# Designing a minibinder against the toxin RelE

A lysine on a loop, surrounded by binder side chains, marks one end of a largely acidic site on the addiction module toxin RelE from Flavobacteriales. Our starting point is a 79-residue minibinder that meets this site with two helices. All structures and outcomes here are computed predictions, and none has been confirmed by experiment.

Target sequence: MKTLRVSTKNPQQLWEDIIDKIQANNIRTWEYDGKKDAIAHTGRQYKNQFHFEYETDDYKGAILFILHSYGTDFAESKAIHFLEEMLTSHFGDRIELIN

Starting binder: SEQEREEEAVIARYRRRRAELKALFAALIAEVEALGVSERDLQAFAYRLRRIISRKIIENPAEGGRELEEIRERARRRQ

Predicted starting complex, target first:
Amino acid sequence: MKTLRVSTKNPQQLWEDIIDKIQANNIRTWEYDGKKDAIAHTGRQYKNQFHFEYETDDYKGAILFILHSYGTDFAESKAIHFLEEMLTSHFGDRIELIN
Amino acid sequence: SEQEREEEAVIARYRRRRAELKALFAALIAEVEALGVSERDLQAFAYRLRRIISRKIIENPAEGGRELEEIRERARRRQ
């Protein structure tokens, strides 16, 4: 199981802000799936290849992104990196990547 | 320590409650899907449902925070 753990002051607020930016078309490389409460990549090569679900640890100030991959090994190998790039680009001043 | 175990139990209970709520939301969304609504309407419903509850959680700090402070206060008084 592959995960990305991110330190942030308000984990649930960070999730909501990610979704808000996606829905406002400020983040266009990701899409939101309300049925799964999850985000996935929109790029042609990565569409339908994986998604991330989340868990929060409000008491320790962290969000855990949980990778669900069902496509190619190549897409799986890039998934965490793409998530890190999006988080750093849009939220870099509010997060610390752990590891 | 007894304090650490007590705190961990509070945290675990609230994590379990959130998992149960997520499962309830998923089940509700599945029932609405079974009614035959369009994918567009279903996504709008799911988004709105999850946002309303999430906003309440953010605006009203978790009950677990108050319980944790009570545990910590009791420990301080024993000093």
């Amino acid at each position: 199981m592959k995960t990305l753990r991110v330190s942030t002051k308000n984990p649930q607020q960070l999730w909501e802000d990610i979704i808000d930016k996606i829905q406002a078309n400020n983040i266009r490389t990701w899409e939101y799936d309300g049925k799964k409460d999850a985000i996935a990549h929109t790029g042609r090569q990565y569409k339908n290849q994986f998604h991330f679900e989340y868990e929060t640890d409000d008491y320790k100030g962290a969000i855990l992104f949980i990778l669900h991959s069902y496509g190619t090994d190549f897409a799986e190998s890039k998934a965490i990196h793409f998530l890190e790039e999006m988080l750093t680009s849009h939220f870099g001043d509010r997060i610390e990547l752990i590891n | 320590s007894e304090q650490e175990r007590e705190e961990e139990a509070v945290i675990a209970r609230y994590r379990r409650r959130r998992a149960e709520l997520k499962a309830l939301f998923a089940a509700l969304i599945a029932e609405v899907e079974a009614l035959g609504v369009s994918e567009r309407d279903l996504q709008a419903f799911a988004y709105r449902l999850r946002r309303i509850i999430s906003r309440k959680i953010i605006e009203n700090p978790a009950e677990g925070g108050r319980e944790l402070e009570e545990i910590r206060e009791r420990a301080r008084r024993r000093q």

Each round mutates the template, the best binder so far, and is compared with it.

## Round 1

Q: What happens when L42E, R51I and S54Q are made together in helix 2?

A: The design ranks far worse. In the template, Leu42 rests against target Lys35, Arg51 forms salt bridges with target Glu16 and Asp20, and Ser54 hydrogen-bonds to target Gln12 and Glu16. The variant has no reliable pose, so lost charge pairing is only a possible cause.

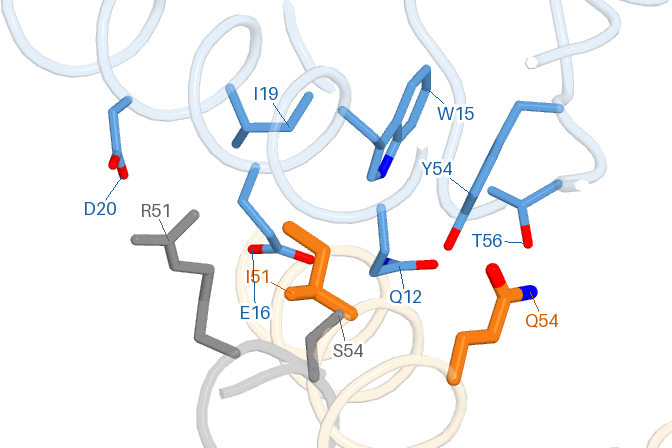
S54Q and R51I overlaid on the earlier pose near target Gln12, Glu16 and Asp20, with old side chains gray, new ones orange and target residues blue. Each close-up shows one of several predicted models, with close polar atoms joined by dashes; the discussion ignores those that don't recur across predictions.

## Round 2

Q: How do L42T, I58E and G65E fare?

A: Predicted affinity decreases sharply. Binder Leu42 normally touches target Lys35, Ile58 lies against target Gln12, Gln13 and Glu16, and Gly65 grazes target Tyr59. The new carboxylates may be repelled by this acidic surface, but the variant's placement is too uncertain to tell.

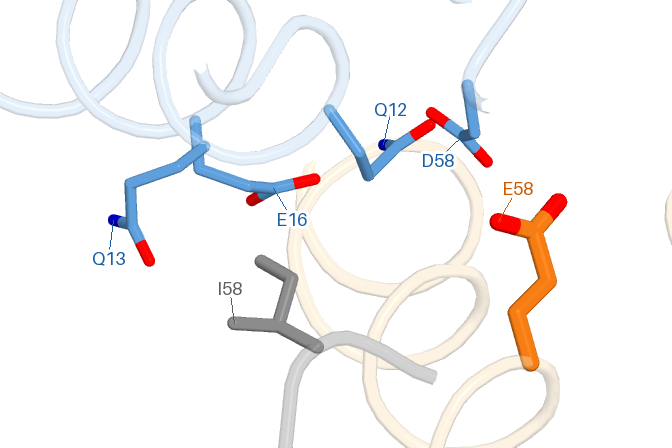
I58E overlaid on the earlier pose beside target Gln12, Gln13 and Glu16.

## Round 3

Q: What does I11Y do in helix 1?

A: Predicted affinity increases, and this becomes the template. Ile11 touches target Tyr59, while the larger Tyr11 also reaches target Asp58. Binder Arg51 rearranges too, exchanging target Asp20 for Ile19, Tyr32 and Asp37, so the gain need not come from the ring itself.

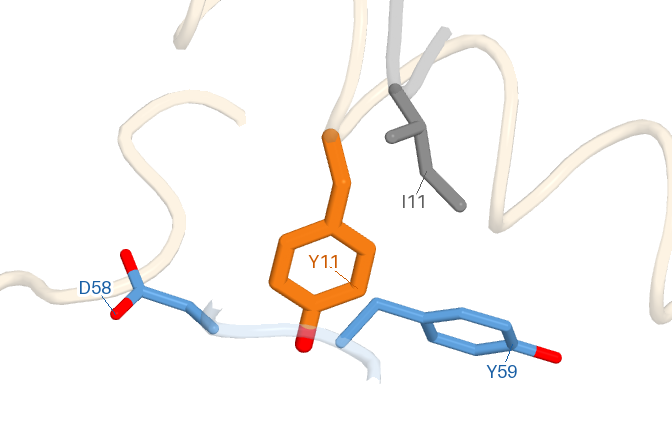
I11Y beside target Asp58 and Tyr59.

## Round 4

Q: What follows from R18I, I29V and R50G?

A: The variant ranks far worse and cannot be placed with confidence. In the template, Arg18 pairs with target Asp58, Ile29 touches target Lys35, and Arg50 hydrogen-bonds to the backbone of target Gly34 and Lys35. Removing arginines from an acidic interface is a plausible cause, though no mutation is isolated.

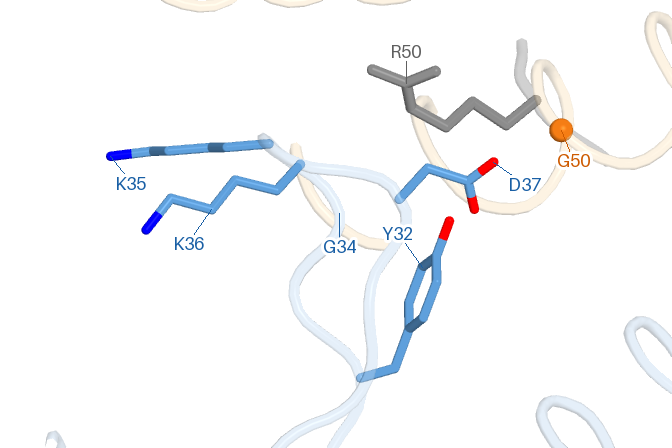
R50G beside target Gly34, Lys35 and Asp37.

## Round 5

Q: How does R50K, which keeps the positive charge, compare?

A: It ranks worse. Lys50 forms salt bridges with target Glu16 and Asp37 and a hydrogen bond with target Tyr54, but gives up arginine's bonds to the loop backbone. Charge alone seems insufficient here, perhaps because arginine's broad guanidinium group can donate hydrogen bonds across a wider span.

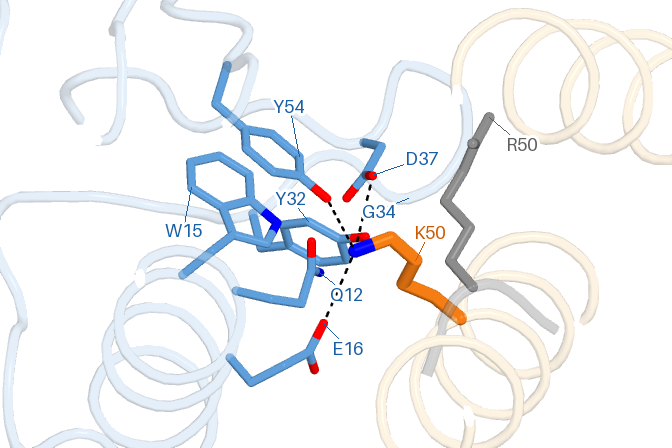
R50K among target Glu16, Gly34, Asp37 and Tyr54.

## Round 6

Q: What about I58R in helix 2?

A: Predicted affinity decreases. Arg58 keeps isoleucine's packing against target Gln12, Gln13 and Glu16, adding a hydrogen bond to Gln13 and a salt bridge to Glu16. However, binder Arg51 loses packing against target Glu16 and Ile19 and its bond to target Tyr32. The new arginine may disturb its neighbour more than it helps.

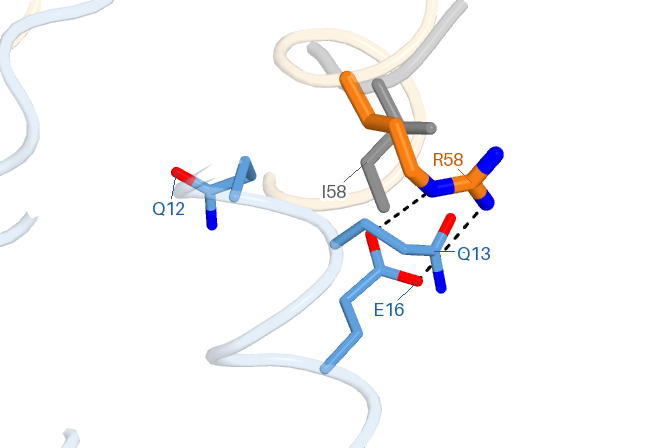
I58R against target Gln12, Gln13 and Glu16.

## Round 7

Q: Where do R18L, E33Q and E39Q leave the design?

A: It ranks far worse, with no dependable pose. The mutations neutralize Arg18, which pairs with target Asp58, and Glu33 and Glu39, which pair with target Lys35. These salt bridges probably matter collectively, but their separate shares are unknown.

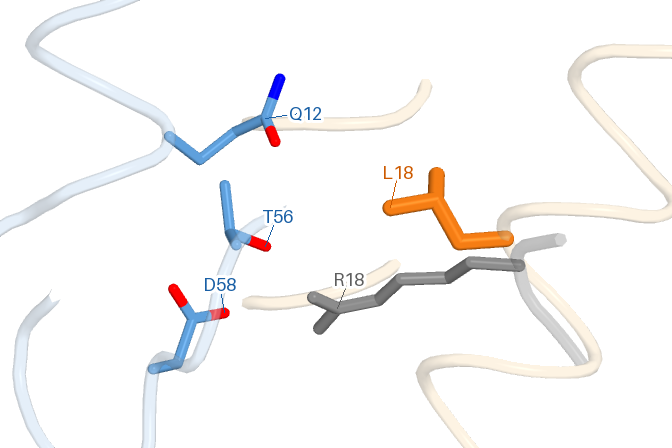
R18L near target Thr56 and Asp58.

## Round 8

Q: What is the effect of P61N in helix 2?

A: The design ranks better and becomes the template. Pro61 only brushes target Asp58, whereas Asn61 packs against it and hydrogen-bonds to it. The new residue's backbone also bonds to target Tyr59, plausibly helped by the amide hydrogen that proline lacks.

The pose shifts as well. Binder Tyr14 meets target Tyr59, Arg18 bonds to the backbone of target Thr56, and Lys22 pairs with target Glu55, while Arg15 loses target Asp57.

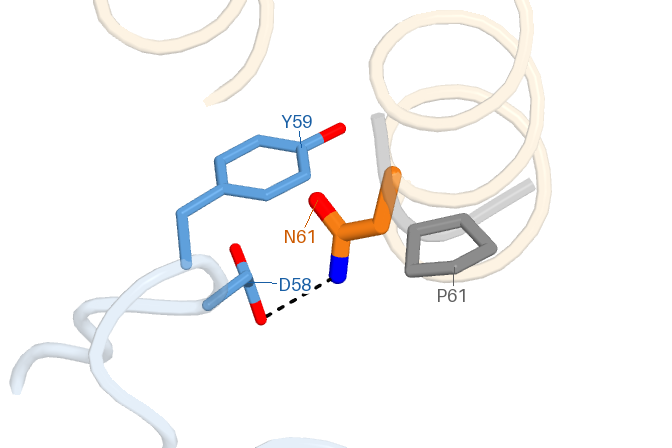
P61N beside target Asp58 and Tyr59.

## Round 9

Q: How does the shorter side chain of Q43S perform?

A: Predicted affinity decreases. Gln43 reaches from helix 2 to hydrogen-bond with the backbone of target Gly34, while Ser43 makes no lasting contact. Serine is also polar, but apparently too short to span the gap.

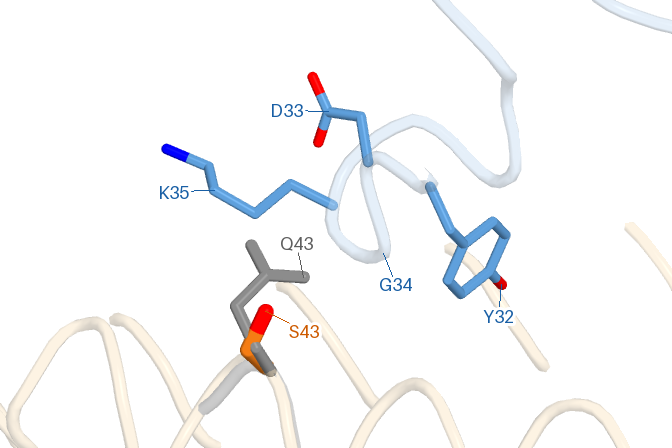
Q43S near target Asp33 and Gly34.

## Round 10

Q: What does F25R change in helix 1?

A: The ranking is about the same, so the template stays. Phe25 lies against target Asp37. Arg25 keeps that contact, adds a salt bridge there and bonds to the backbone of target Gly34. The cost of stripping water from a charged group may offset these additions.

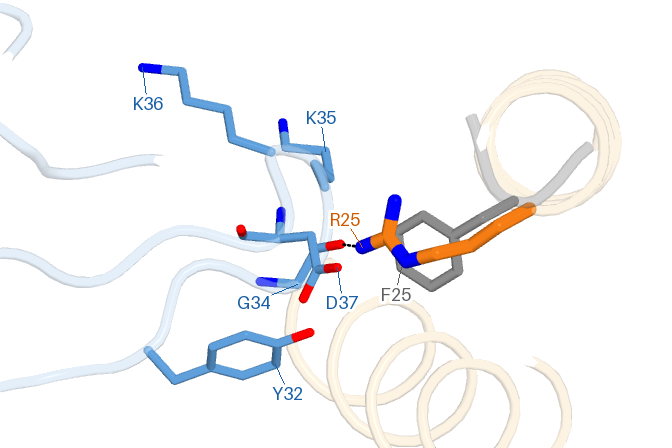
F25R beside target Gly34 and Asp37.

## Round 11

Q: And what of Y47R in helix 2?

A: This one ranks worse. Tyr47 covers target Ile19 and Gln23 and hydrogen-bonds to target Asp20, whereas Arg47 scarcely reaches Gln23. A ring tipped with a hydroxyl seems to suit this partly nonpolar patch better than a flexible, charged chain.

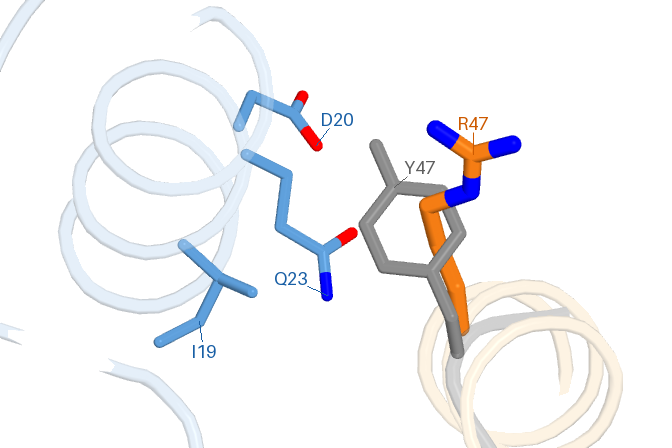
Y47R facing target Ile19, Asp20 and Gln23.

## Round 12

Q: What comes of E39I, A46P and R50E?

A: A large decrease in predicted affinity follows, and no trustworthy pose emerges. In the template, Glu39 pairs with target Lys35 and Ala46 sits against target Gly34. Binder Arg50 now pairs with target Glu16 and Asp20 while touching Ile19 and Tyr32. Charge reversal, a lost salt bridge and a proline within the helix could each contribute.

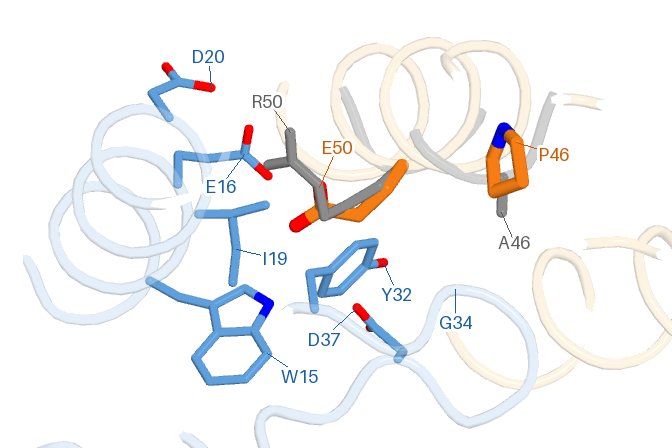
R50E and A46P overlaid on the earlier pose near target Glu16, Asp20 and Gly34.

## Round 13

Q: How does the design respond to I29E, E33D and R50I?

A: It ranks far worse. Asp33 preserves the salt bridge to target Lys35, but Glu29 loses most of isoleucine's packing there. Ile50 touches target Trp15 and cannot replace arginine's pairing with target Glu16 and Asp20. Positions 29 and 50 are therefore the likelier causes.

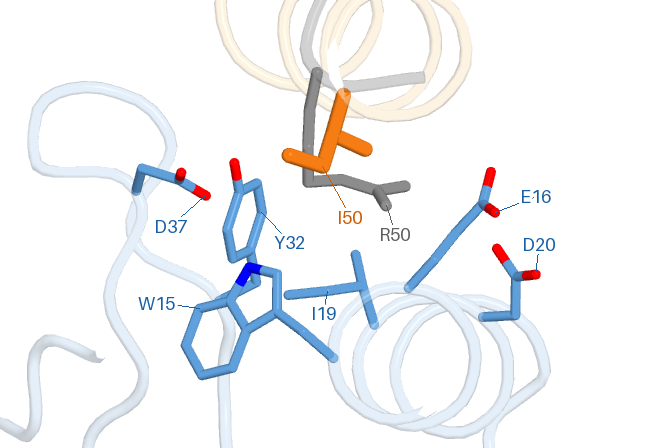
R50I among target Trp15, Glu16 and Asp20.

## Round 14

Q: What does E33H do on its own?

A: Predicted affinity is essentially unchanged, and the template stays. His33 loses glutamate's salt bridge and only skims target Lys35. Binder Glu39 still pairs with that lysine, which may make the loss tolerable.

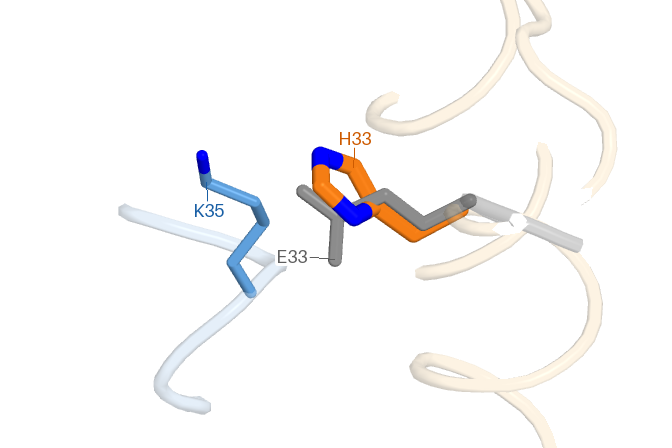
E33H beside target Lys35.

## Round 15

Q: Where does R18Q rank?

A: It ranks level with the template and is not kept. Like arginine, Gln18 bonds to the backbone of target Thr56, and it adds a bond to that side chain, while binder Lys22 loses target Glu55. In this pose, hydrogen bonding without charge appears sufficient at position 18.

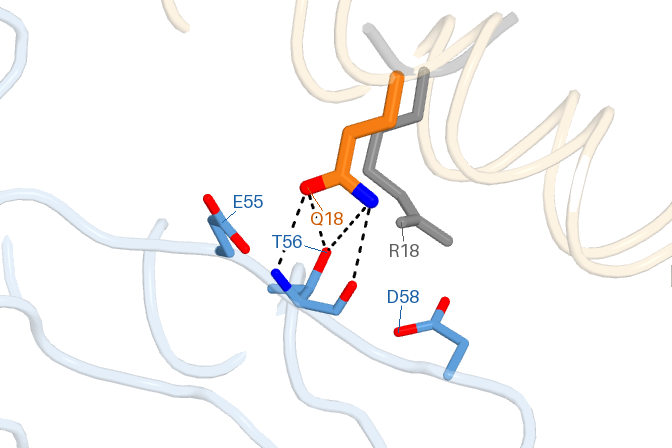
R18Q near target Glu55, Thr56 and Asp58.

## Round 16

Q: What happens when Y11F removes a hydroxyl?

A: Predicted affinity holds steady, and Tyr11 stays. Either ring lies against target Tyr59, suggesting that the hydroxyl contributes little.

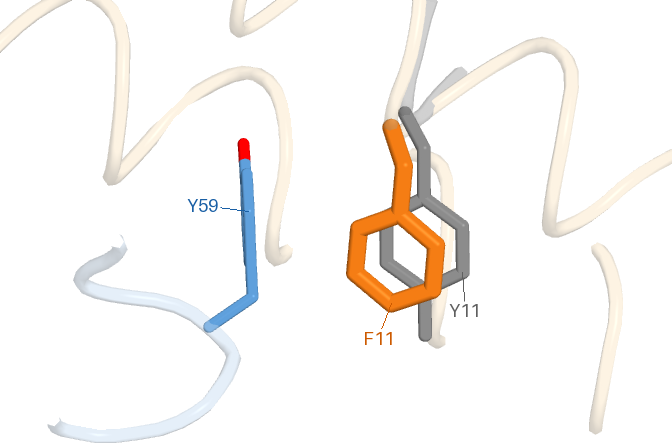
Y11F against target Tyr59.

## Round 17

Q: What if Y11P removes the aromatic ring?

A: The ranking again hardly moves, and the template stands. Pro11 still touches target Tyr59, although binder Leu68 no longer does. Despite round 3, the present pose seems not to need an aromatic residue here. The contacts do not explain why the helix tolerates proline.

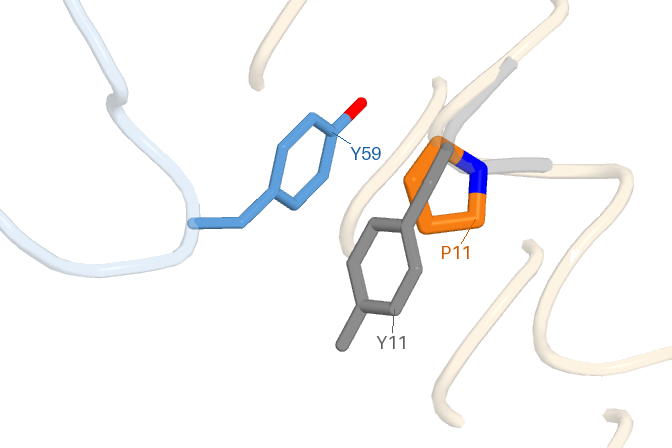
Y11P against target Tyr59.

## Round 18

Q: What results from Y14M, F25R and I29V in helix 1?

A: Predicted affinity increases, and all three enter the template. Met14 gives up tyrosine's packing against target Tyr59. Arg25 keeps phenylalanine's contact with target Asp37 and bonds to the backbone of target Gly34 and Lys35, while Val29 still touches that lysine. Binder Gln43 also regains a bond to target Asp33. Since F25R alone is neutral, the benefit may depend on the combination.

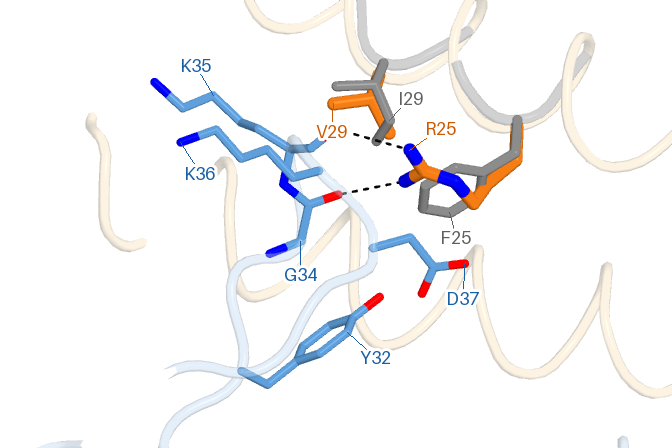
F25R and I29V beside target Gly34, Lys35 and Asp37.

## Round 19

Q: What does the reversal M14Y do?

A: It ranks about the same, so Met14 stays. Methionine only grazes target Asp58, whereas Tyr14 bonds to that residue's backbone and rests against target Tyr59, to no clear benefit. This points to Arg25 and Val29 together as the source of the previous gain.

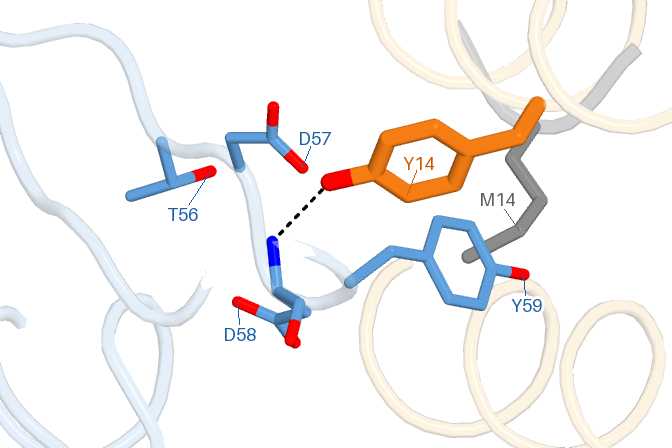
M14Y near target Asp58 and Tyr59.

## What this target wants

The best design comes from round 18. It carries I11Y, Y14M, F25R, I29V and P61N, and ranks far better than the start.

Final binder: SEQEREEEAVYARMRRRRAELKALRAALVAEVEALGVSERDLQAFAYRLRRIISRKIIENNAEGGRELEEIRERARRRQ

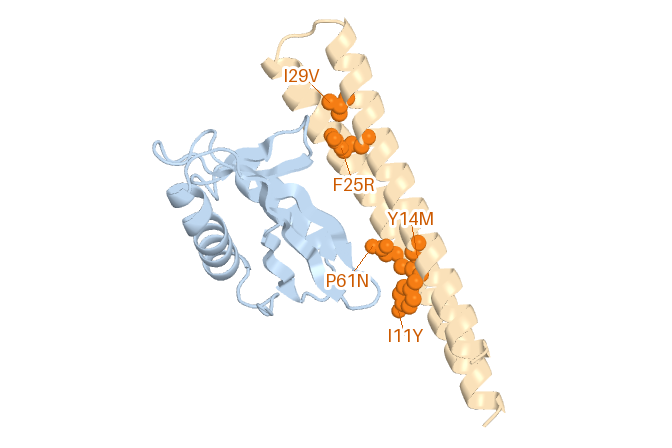
The final complex, with the target pale blue, the binder pale orange and side chains that differ from the start as orange spheres.

Along the target helix from Gln12 to Gln23, the predictions favor arginine at binder position 50 to pair with acids, tyrosine at 47 to pack and hydrogen-bond, and nonpolar isoleucine at 58. Around the target's Lys35 loop, they favor long hydrogen-bond donors, binder Gln43 and Arg25, the latter together with Val29, while Glu39 supplies a nearby negative charge. At target Asp58 and Tyr59, they favor a hydrogen-bonding asparagine at binder position 61.

Binder positions 11, 14, 18 and 33 tolerate the single mutations tried in the later pose. The predictions disfavor replacing Arg50, even with lysine, shortening Gln43, placing arginine at 47 or 58, and removing several salt bridges at once. Extra contacts alone do not ensure higher predicted affinity, so judge each mutation by what happens to its neighbours as well.